Engineer: The target is a cupin domain-containing protein from an Anaerolineales bacterium.

Target sequence: MLKTVRNPVIGHWVTFLQIGAQTNGELLQIEYGVVEPENKPAIPLHMHLKCTERFEVVEGQLGVILDGERRVLGMGEQQLIPPGTPHTFWNAGDSELRFITDVRPAGELQTYWETVFGLAADGNVNAKGMPNLLQLAVVAPKADSYDPHVPVIMTKLLVFVLGGIGRLWGYKAKYPKYSAVAASPD

Starting binder: MSRRLRRFLRRLFELMLRFYRRYFERRGYDDDEIRDYLRNSDLFQDFIDALGGEDFDDVFNRYFRRRR

Analyst: Every structure and binding effect discussed here is predicted by computation, not measured.

Engineer: What does F19M+Y23M, in the binder's first helix, do?

Analyst: The starting binder has no reliable placement on the target, so neither ring has known contacts. The design scores below the start, which remains the current lead. The methionine version cannot be placed either, leaving no contacts to explain the drop.

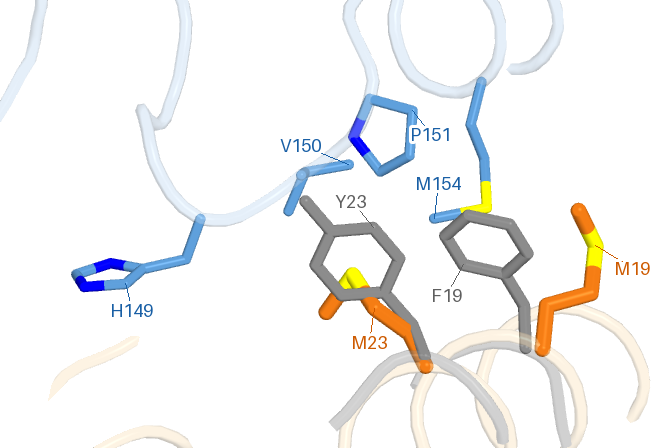
F19M+Y23M near target H149, V150, P151 and M154, with the old binder laid onto the new pose, old side chains gray, new ones orange and target residues blue. Throughout, dashed lines are the polar contacts of just the one model drawn; the text goes by what most predictions agree on, which may be fewer bonds.

Engineer: What about S41N+L43F, in the loop before helix 3 and in that helix itself?

Analyst: Again, the old residues have no assignable partners. Predicted binding is far stronger, and this becomes the current lead. The binder now has a defined pose: N41 hydrogen-bonds to target D147, while F43 rests against target L133, L158 and L162. A polar anchor and a ring among leucines plausibly both help, but their contributions cannot be separated here.

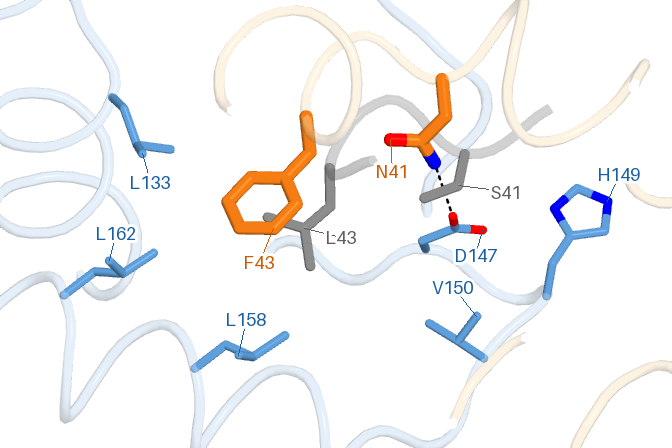
S41N+L43F with target L133, D147, H149, V150, L158 and L162.

Engineer: How does F19I fare in helix 1?

Analyst: Binder F19 lies against target P151 and M154. The replacement is computed to be strongly unfavorable, so F19 stays. With isoleucine, the pose becomes uncertain. The binder as it stands may depend on the ring's broad contact with proline and methionine to stay seated.

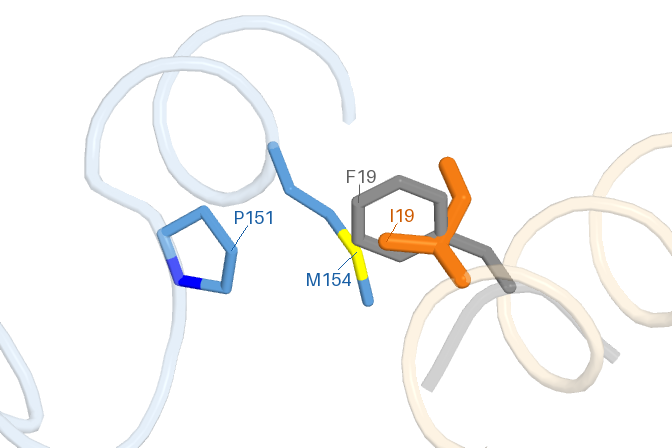
F19I beside target P151 and M154.

Engineer: And L5I, near the start of that helix?

Analyst: Binder L5 touches target I165 and W169. Predicted binding is essentially unchanged, and the current lead keeps leucine. Isoleucine retains only the contact with target W169, suggesting that reaching I165 from here matters little.

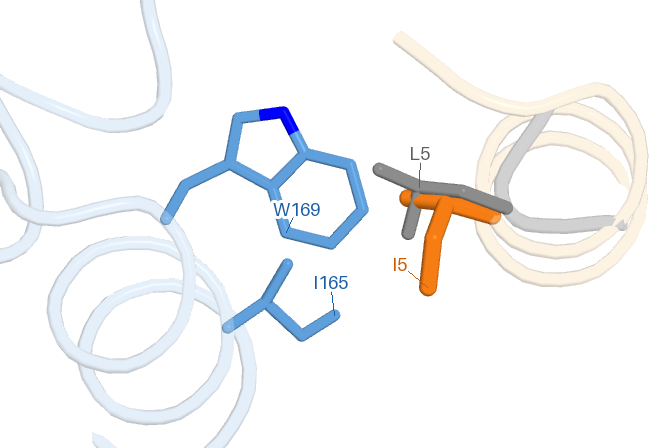
L5I beside target I165 and W169.

Engineer: What happens with Y37I in helix 2?

Analyst: Binder Y37 hydrogen-bonds to target D147 and leans on target H149. The replacement is expected to enhance affinity and joins the current lead. I37 keeps the histidine contact without the hydrogen bond, and binder F43 gains target L136, A137 and V159. Meanwhile, binder Y23 and F24 leave target V150, and binder D42 loses its salt bridge to target K128. Better seating of F43 may outweigh those losses.

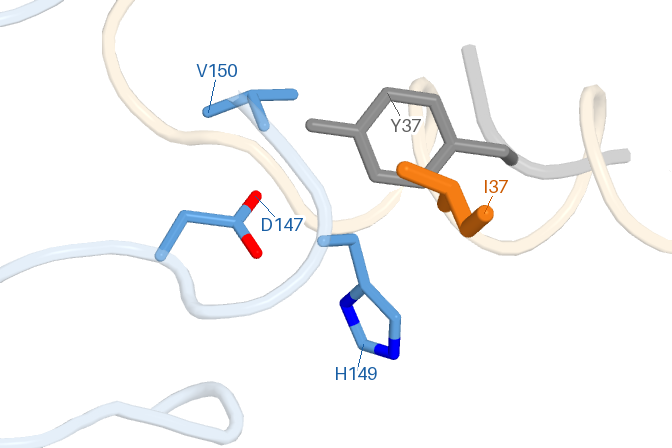
Y37I with target D147, H149 and V150.

Engineer: Suppose that position takes a ring without the hydroxyl, I37F?

Analyst: Binder I37 contacts just target H149. This design scores below the current lead, so isoleucine stays. F37 reaches target H149 and V150, binder F24 regains V150, and binder D42 and D46 form salt bridges to target K128. However, binder F43 loses target L136, A137 and V159. Both rings at position 37 seem to cost F43 that nonpolar packing.

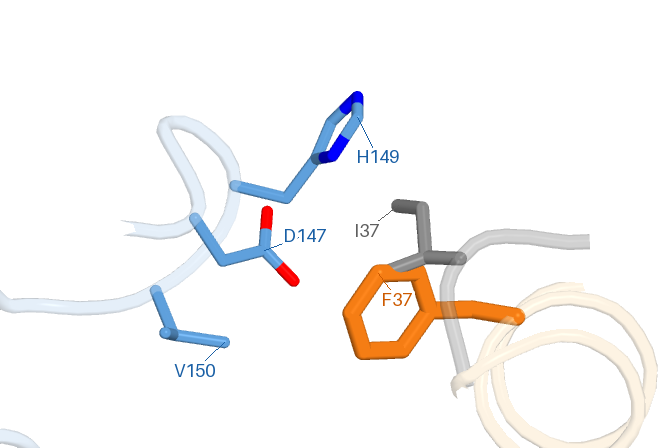
I37F with target D147, H149 and V150.

Engineer: What does N41K do in the loop?

Analyst: Binder N41 supplies a hydrogen bond to target D147. Predicted binding is much weaker with lysine, and the design is dropped. K41 finds no lasting partner and the pose shifts, separating binder L5, I37 and F43 from target I165, H149 and L136, respectively. Although lysine's charge complements aspartate, the shorter amide probably fits the geometry better.

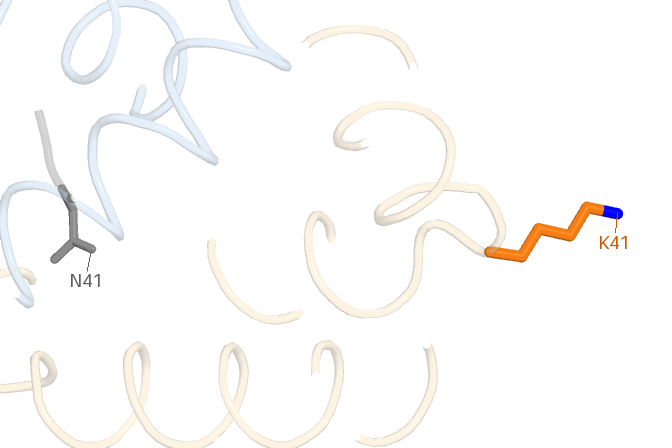
N41K with the old binder laid onto the new pose and no target residue near enough to draw.

Engineer: How about F47Y in helix 3?

Analyst: Binder F47 sits among target L133, L158 and L162. Adding the hydroxyl is computed to be unfavorable, so phenylalanine remains. Y47 loses target L158, and binder D46 trades its contacts with target N126 and L133 for a salt bridge to K128. Binder F24 and D42 pick up target V150 and P44, respectively. The likely cost is a polar group among leucines, whose side chains cannot hydrogen-bond to it.

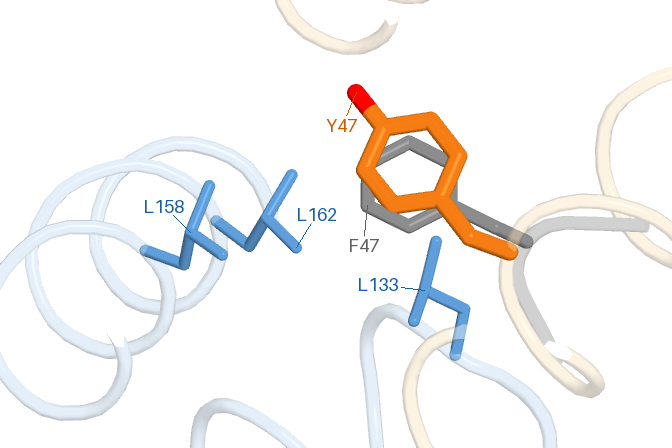
F47Y with target L133, L158 and L162.

Engineer: What comes of I37L?

Analyst: Binder I37 still rests on target H149. The design scores far below the current lead and is set aside. It has no dependable pose. Since leucine matches isoleucine in size and is similarly nonpolar, shape is the likely difference: isoleucine branches closer to the backbone.

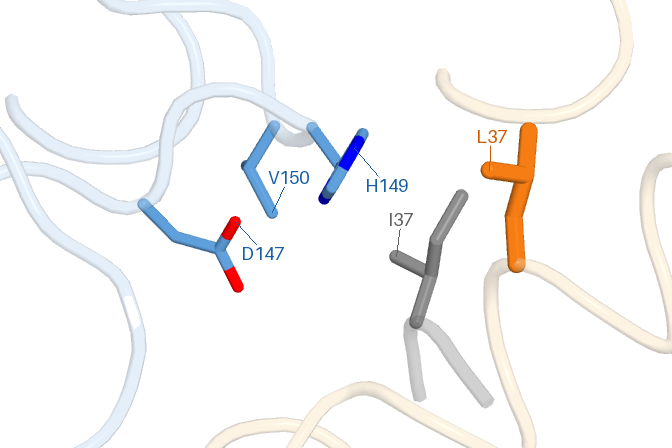
I37L with target D147, H149 and V150.

Engineer: Back in helix 1, what about Y20T?

Analyst: Binder Y20 covers target V150, P151 and M154. Threonine is expected to reduce affinity sharply, so tyrosine stays. The binder can no longer be placed with confidence, perhaps because so short a side chain cannot span that patch.

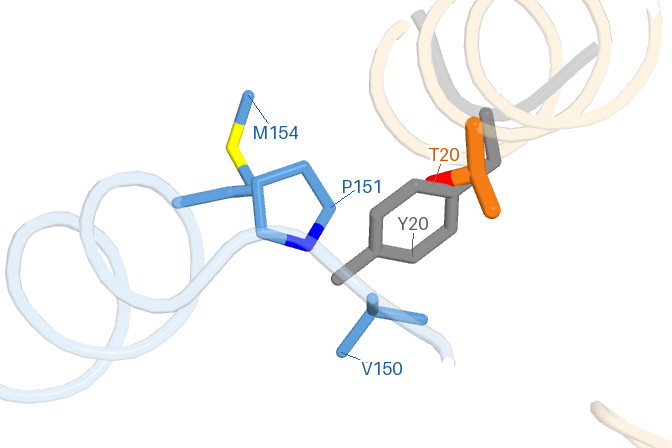
Y20T laid onto the earlier design's pose, beside target V150, P151 and M154.

Engineer: And F44V in the binder's third helix?

Analyst: Binder F44 has no persistent contact with the target. Predicted binding is stronger with valine, making this the current lead. V44 has no steady partner either, so contacts do not explain the gain. An effect on the binder's own packing is possible.

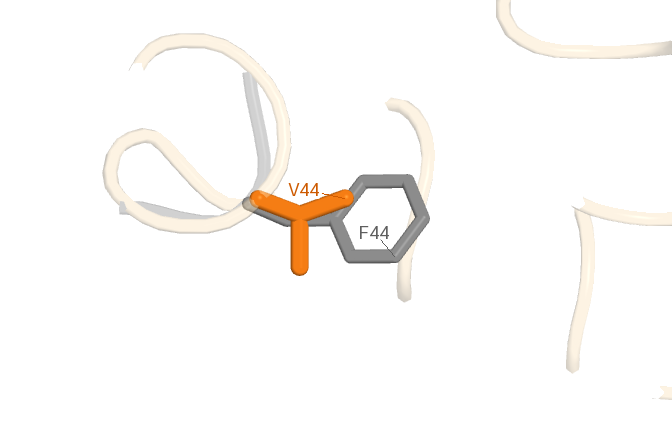
F44V, with no target residue close enough to show.

Engineer: How does Y20S compare with that design?

Analyst: Here binder Y20 touches target V150 and M154. Serine is computed to be highly unfavorable and is not kept. As with threonine, no clear pose emerges. Both retain a hydroxyl, which suggests that tyrosine's ring and reach are what count.

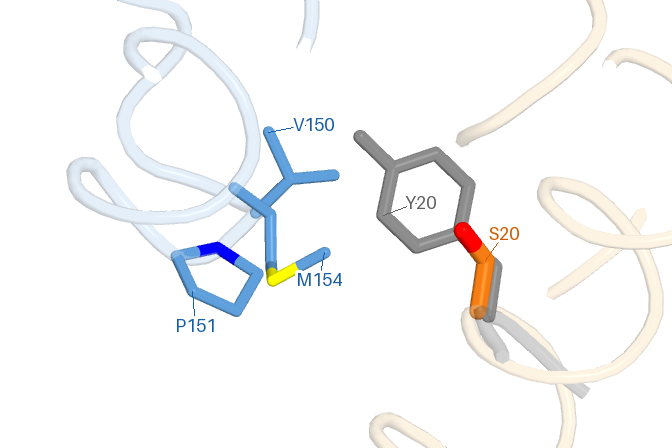
Y20S laid onto the earlier design's pose, near target V150, P151 and M154.

Engineer: What does N40Q do at the end of helix 2?

Analyst: Binder N40 only grazes target P44. The design scores about level with the current lead, which keeps asparagine. Q40 makes the same glancing contact, while binder F24 gains target H149 and V150. Position 40 seems too peripheral for a longer amide to matter.

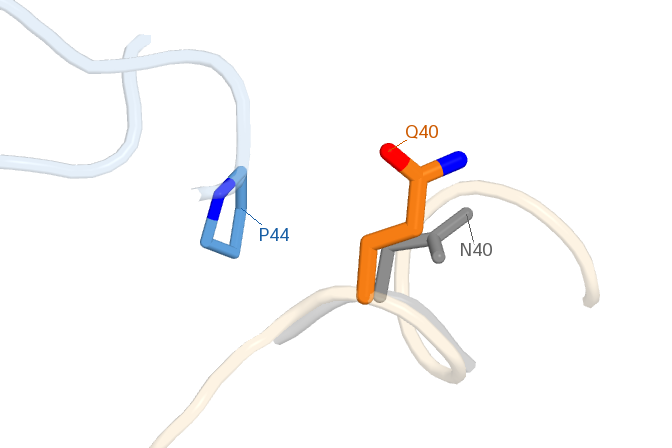
N40Q beside target P44.

Engineer: What about F8V in helix 1?

Analyst: Binder F8 lies against target V161 and I165. Expected affinity hardly changes, and F8 is retained. Valine just brushes target I165. Binder L12 moves from target L158 and L162 to V161, and binder F43 gains target L133, so neighboring contacts may compensate for the missing ring.

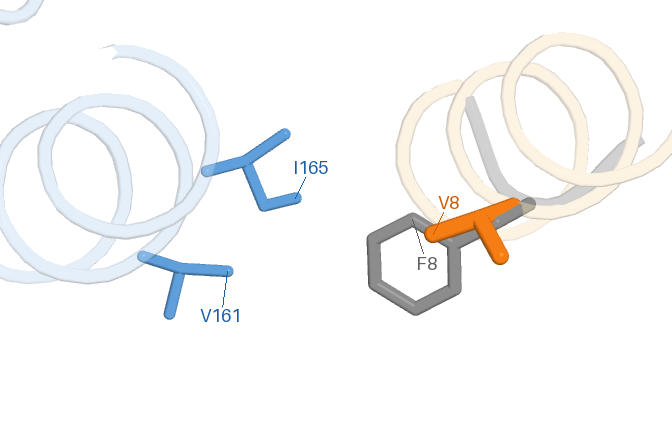
F8V beside target V161 and I165.

Engineer: How does the pair F19V+F47I fare?

Analyst: Binder F19 contacts target P151 and M154, while binder F47 contacts target L133 and L162. Predicted binding is far weaker, so both rings stay. The design has no trustworthy pose. Shrinking side chains on two helices may remove too much packing, though neither replacement can be blamed alone.

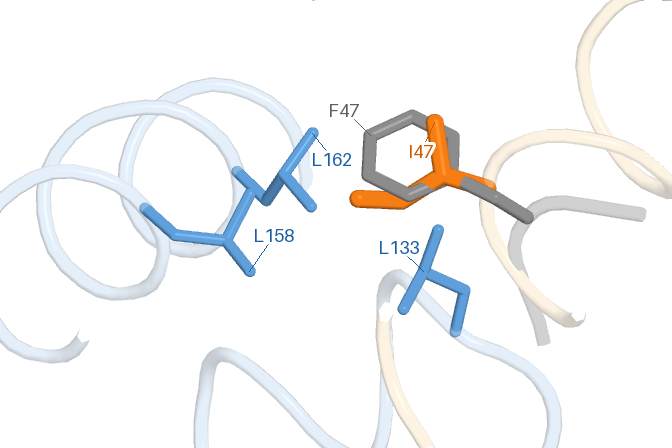
F47I with target L133, L158 and L162.

Engineer: What happens with D46G in helix 3?

Analyst: Binder D46 hydrogen-bonds to target N126 and presses against target L133. The design scores above the current lead and takes its place. G46 scarcely reaches that leucine, but binder D49 now bonds to target N126, and binder F24 gains target H149. Glycine usually destabilizes helices, yet removing this side chain may let the binder settle better while another aspartate supplies the bond.

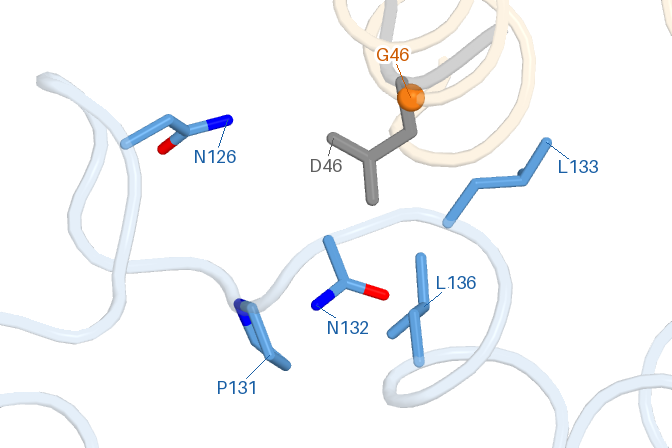
D46G with target N126, P131, N132, L133 and L136.

Engineer: And a nonpolar replacement in helix 2, N40L?

Analyst: Binder N40 still only skims target P44. Leucine is computed to be roughly neutral and is not adopted. Its contact is equally faint, while binder F43 gains target L162 and binder D42 loses target M130. As with glutamine, the position appears to contribute little.

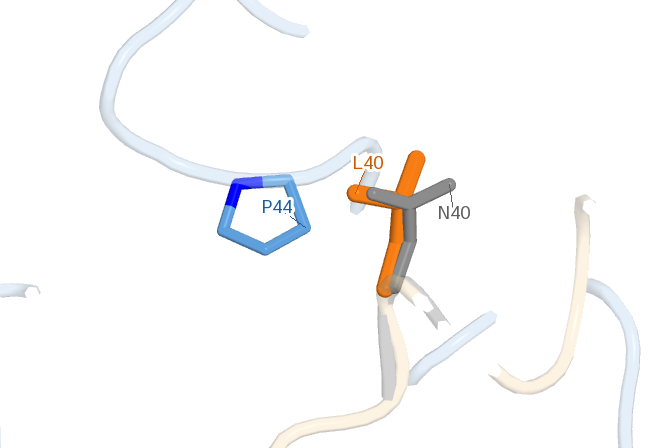
N40L beside target P44.

Engineer: What does F19I do in the current lead?

Analyst: Binder F19 still meets target P151 and M154. This time predicted binding is about the same, and phenylalanine stays. I19 keeps target M154, binder Y20 picks up target P151, and binder F24 loses target H149. The same replacement is very costly before Y37I, F44V and D46G are present, so together they may steady the pose enough for Y20 to cover for the ring.

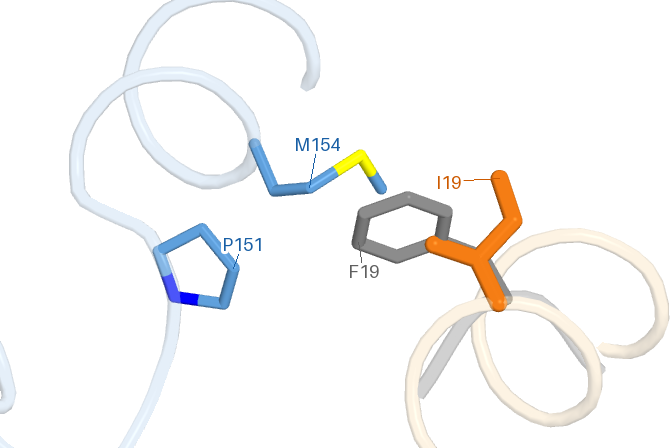
F19I with target P151 and M154.

Engineer: Which design comes out best overall?

Analyst: The one carrying Y37I+S41N+L43F+F44V+D46G. Its predicted binding is far stronger than the starting binder's, and its interface is modelled with confidence.

Final binder: MSRRLRRFLRRLFELMLRFYRRYFERRGYDDDEIRDILRNNDFVQGFIDALGGEDFDDVFNRYFRRRR

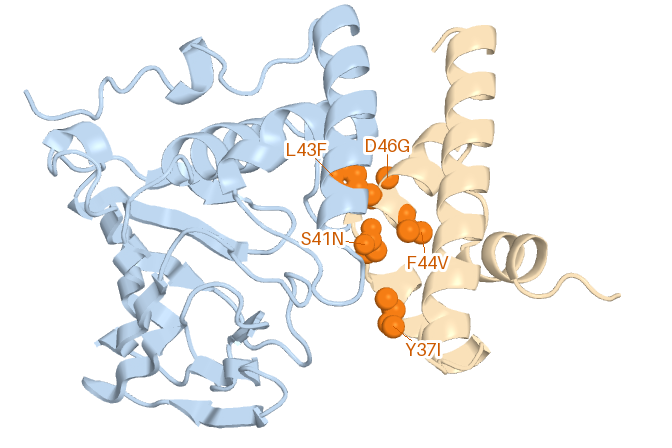
The whole final complex, with the target pale blue, the binder pale orange and side chains that differ from the start as orange spheres.

Engineer: So what does this target want from a binder?

Analyst: The predictions favor nonpolar side chains against the target's helices. Binder F43 meets target L136, A137 and V159, and binder F47 meets target L133, L158 and L162, with binder L9, L12, M16 and A50 adding to that surface. A second patch, target H149, V150, P151 and M154, takes the rings of binder F19, Y20, Y23 and F24. Beside them, isoleucine is the preferred residue among those tried at position 37.

On the polar side, they favor asparagine at binder position 41, facing target D147, and glycine at 46, with binder D49 bonding to target N126. Valine is preferred to phenylalanine at binder position 44, for unclear reasons. Binder positions 5, 8 and 40 tolerate the replacements tried.

The predictions argue against small polar residues at binder position 20, leucine or a ring at 37, lysine at 41 and tyrosine at 47. Isoleucine at 19 is tolerated only in the later background, and shrinking 19 and 47 together is strongly disfavored. Extra salt bridges to target K128 do not appear to make up for lost nonpolar packing around binder positions 43 and 47.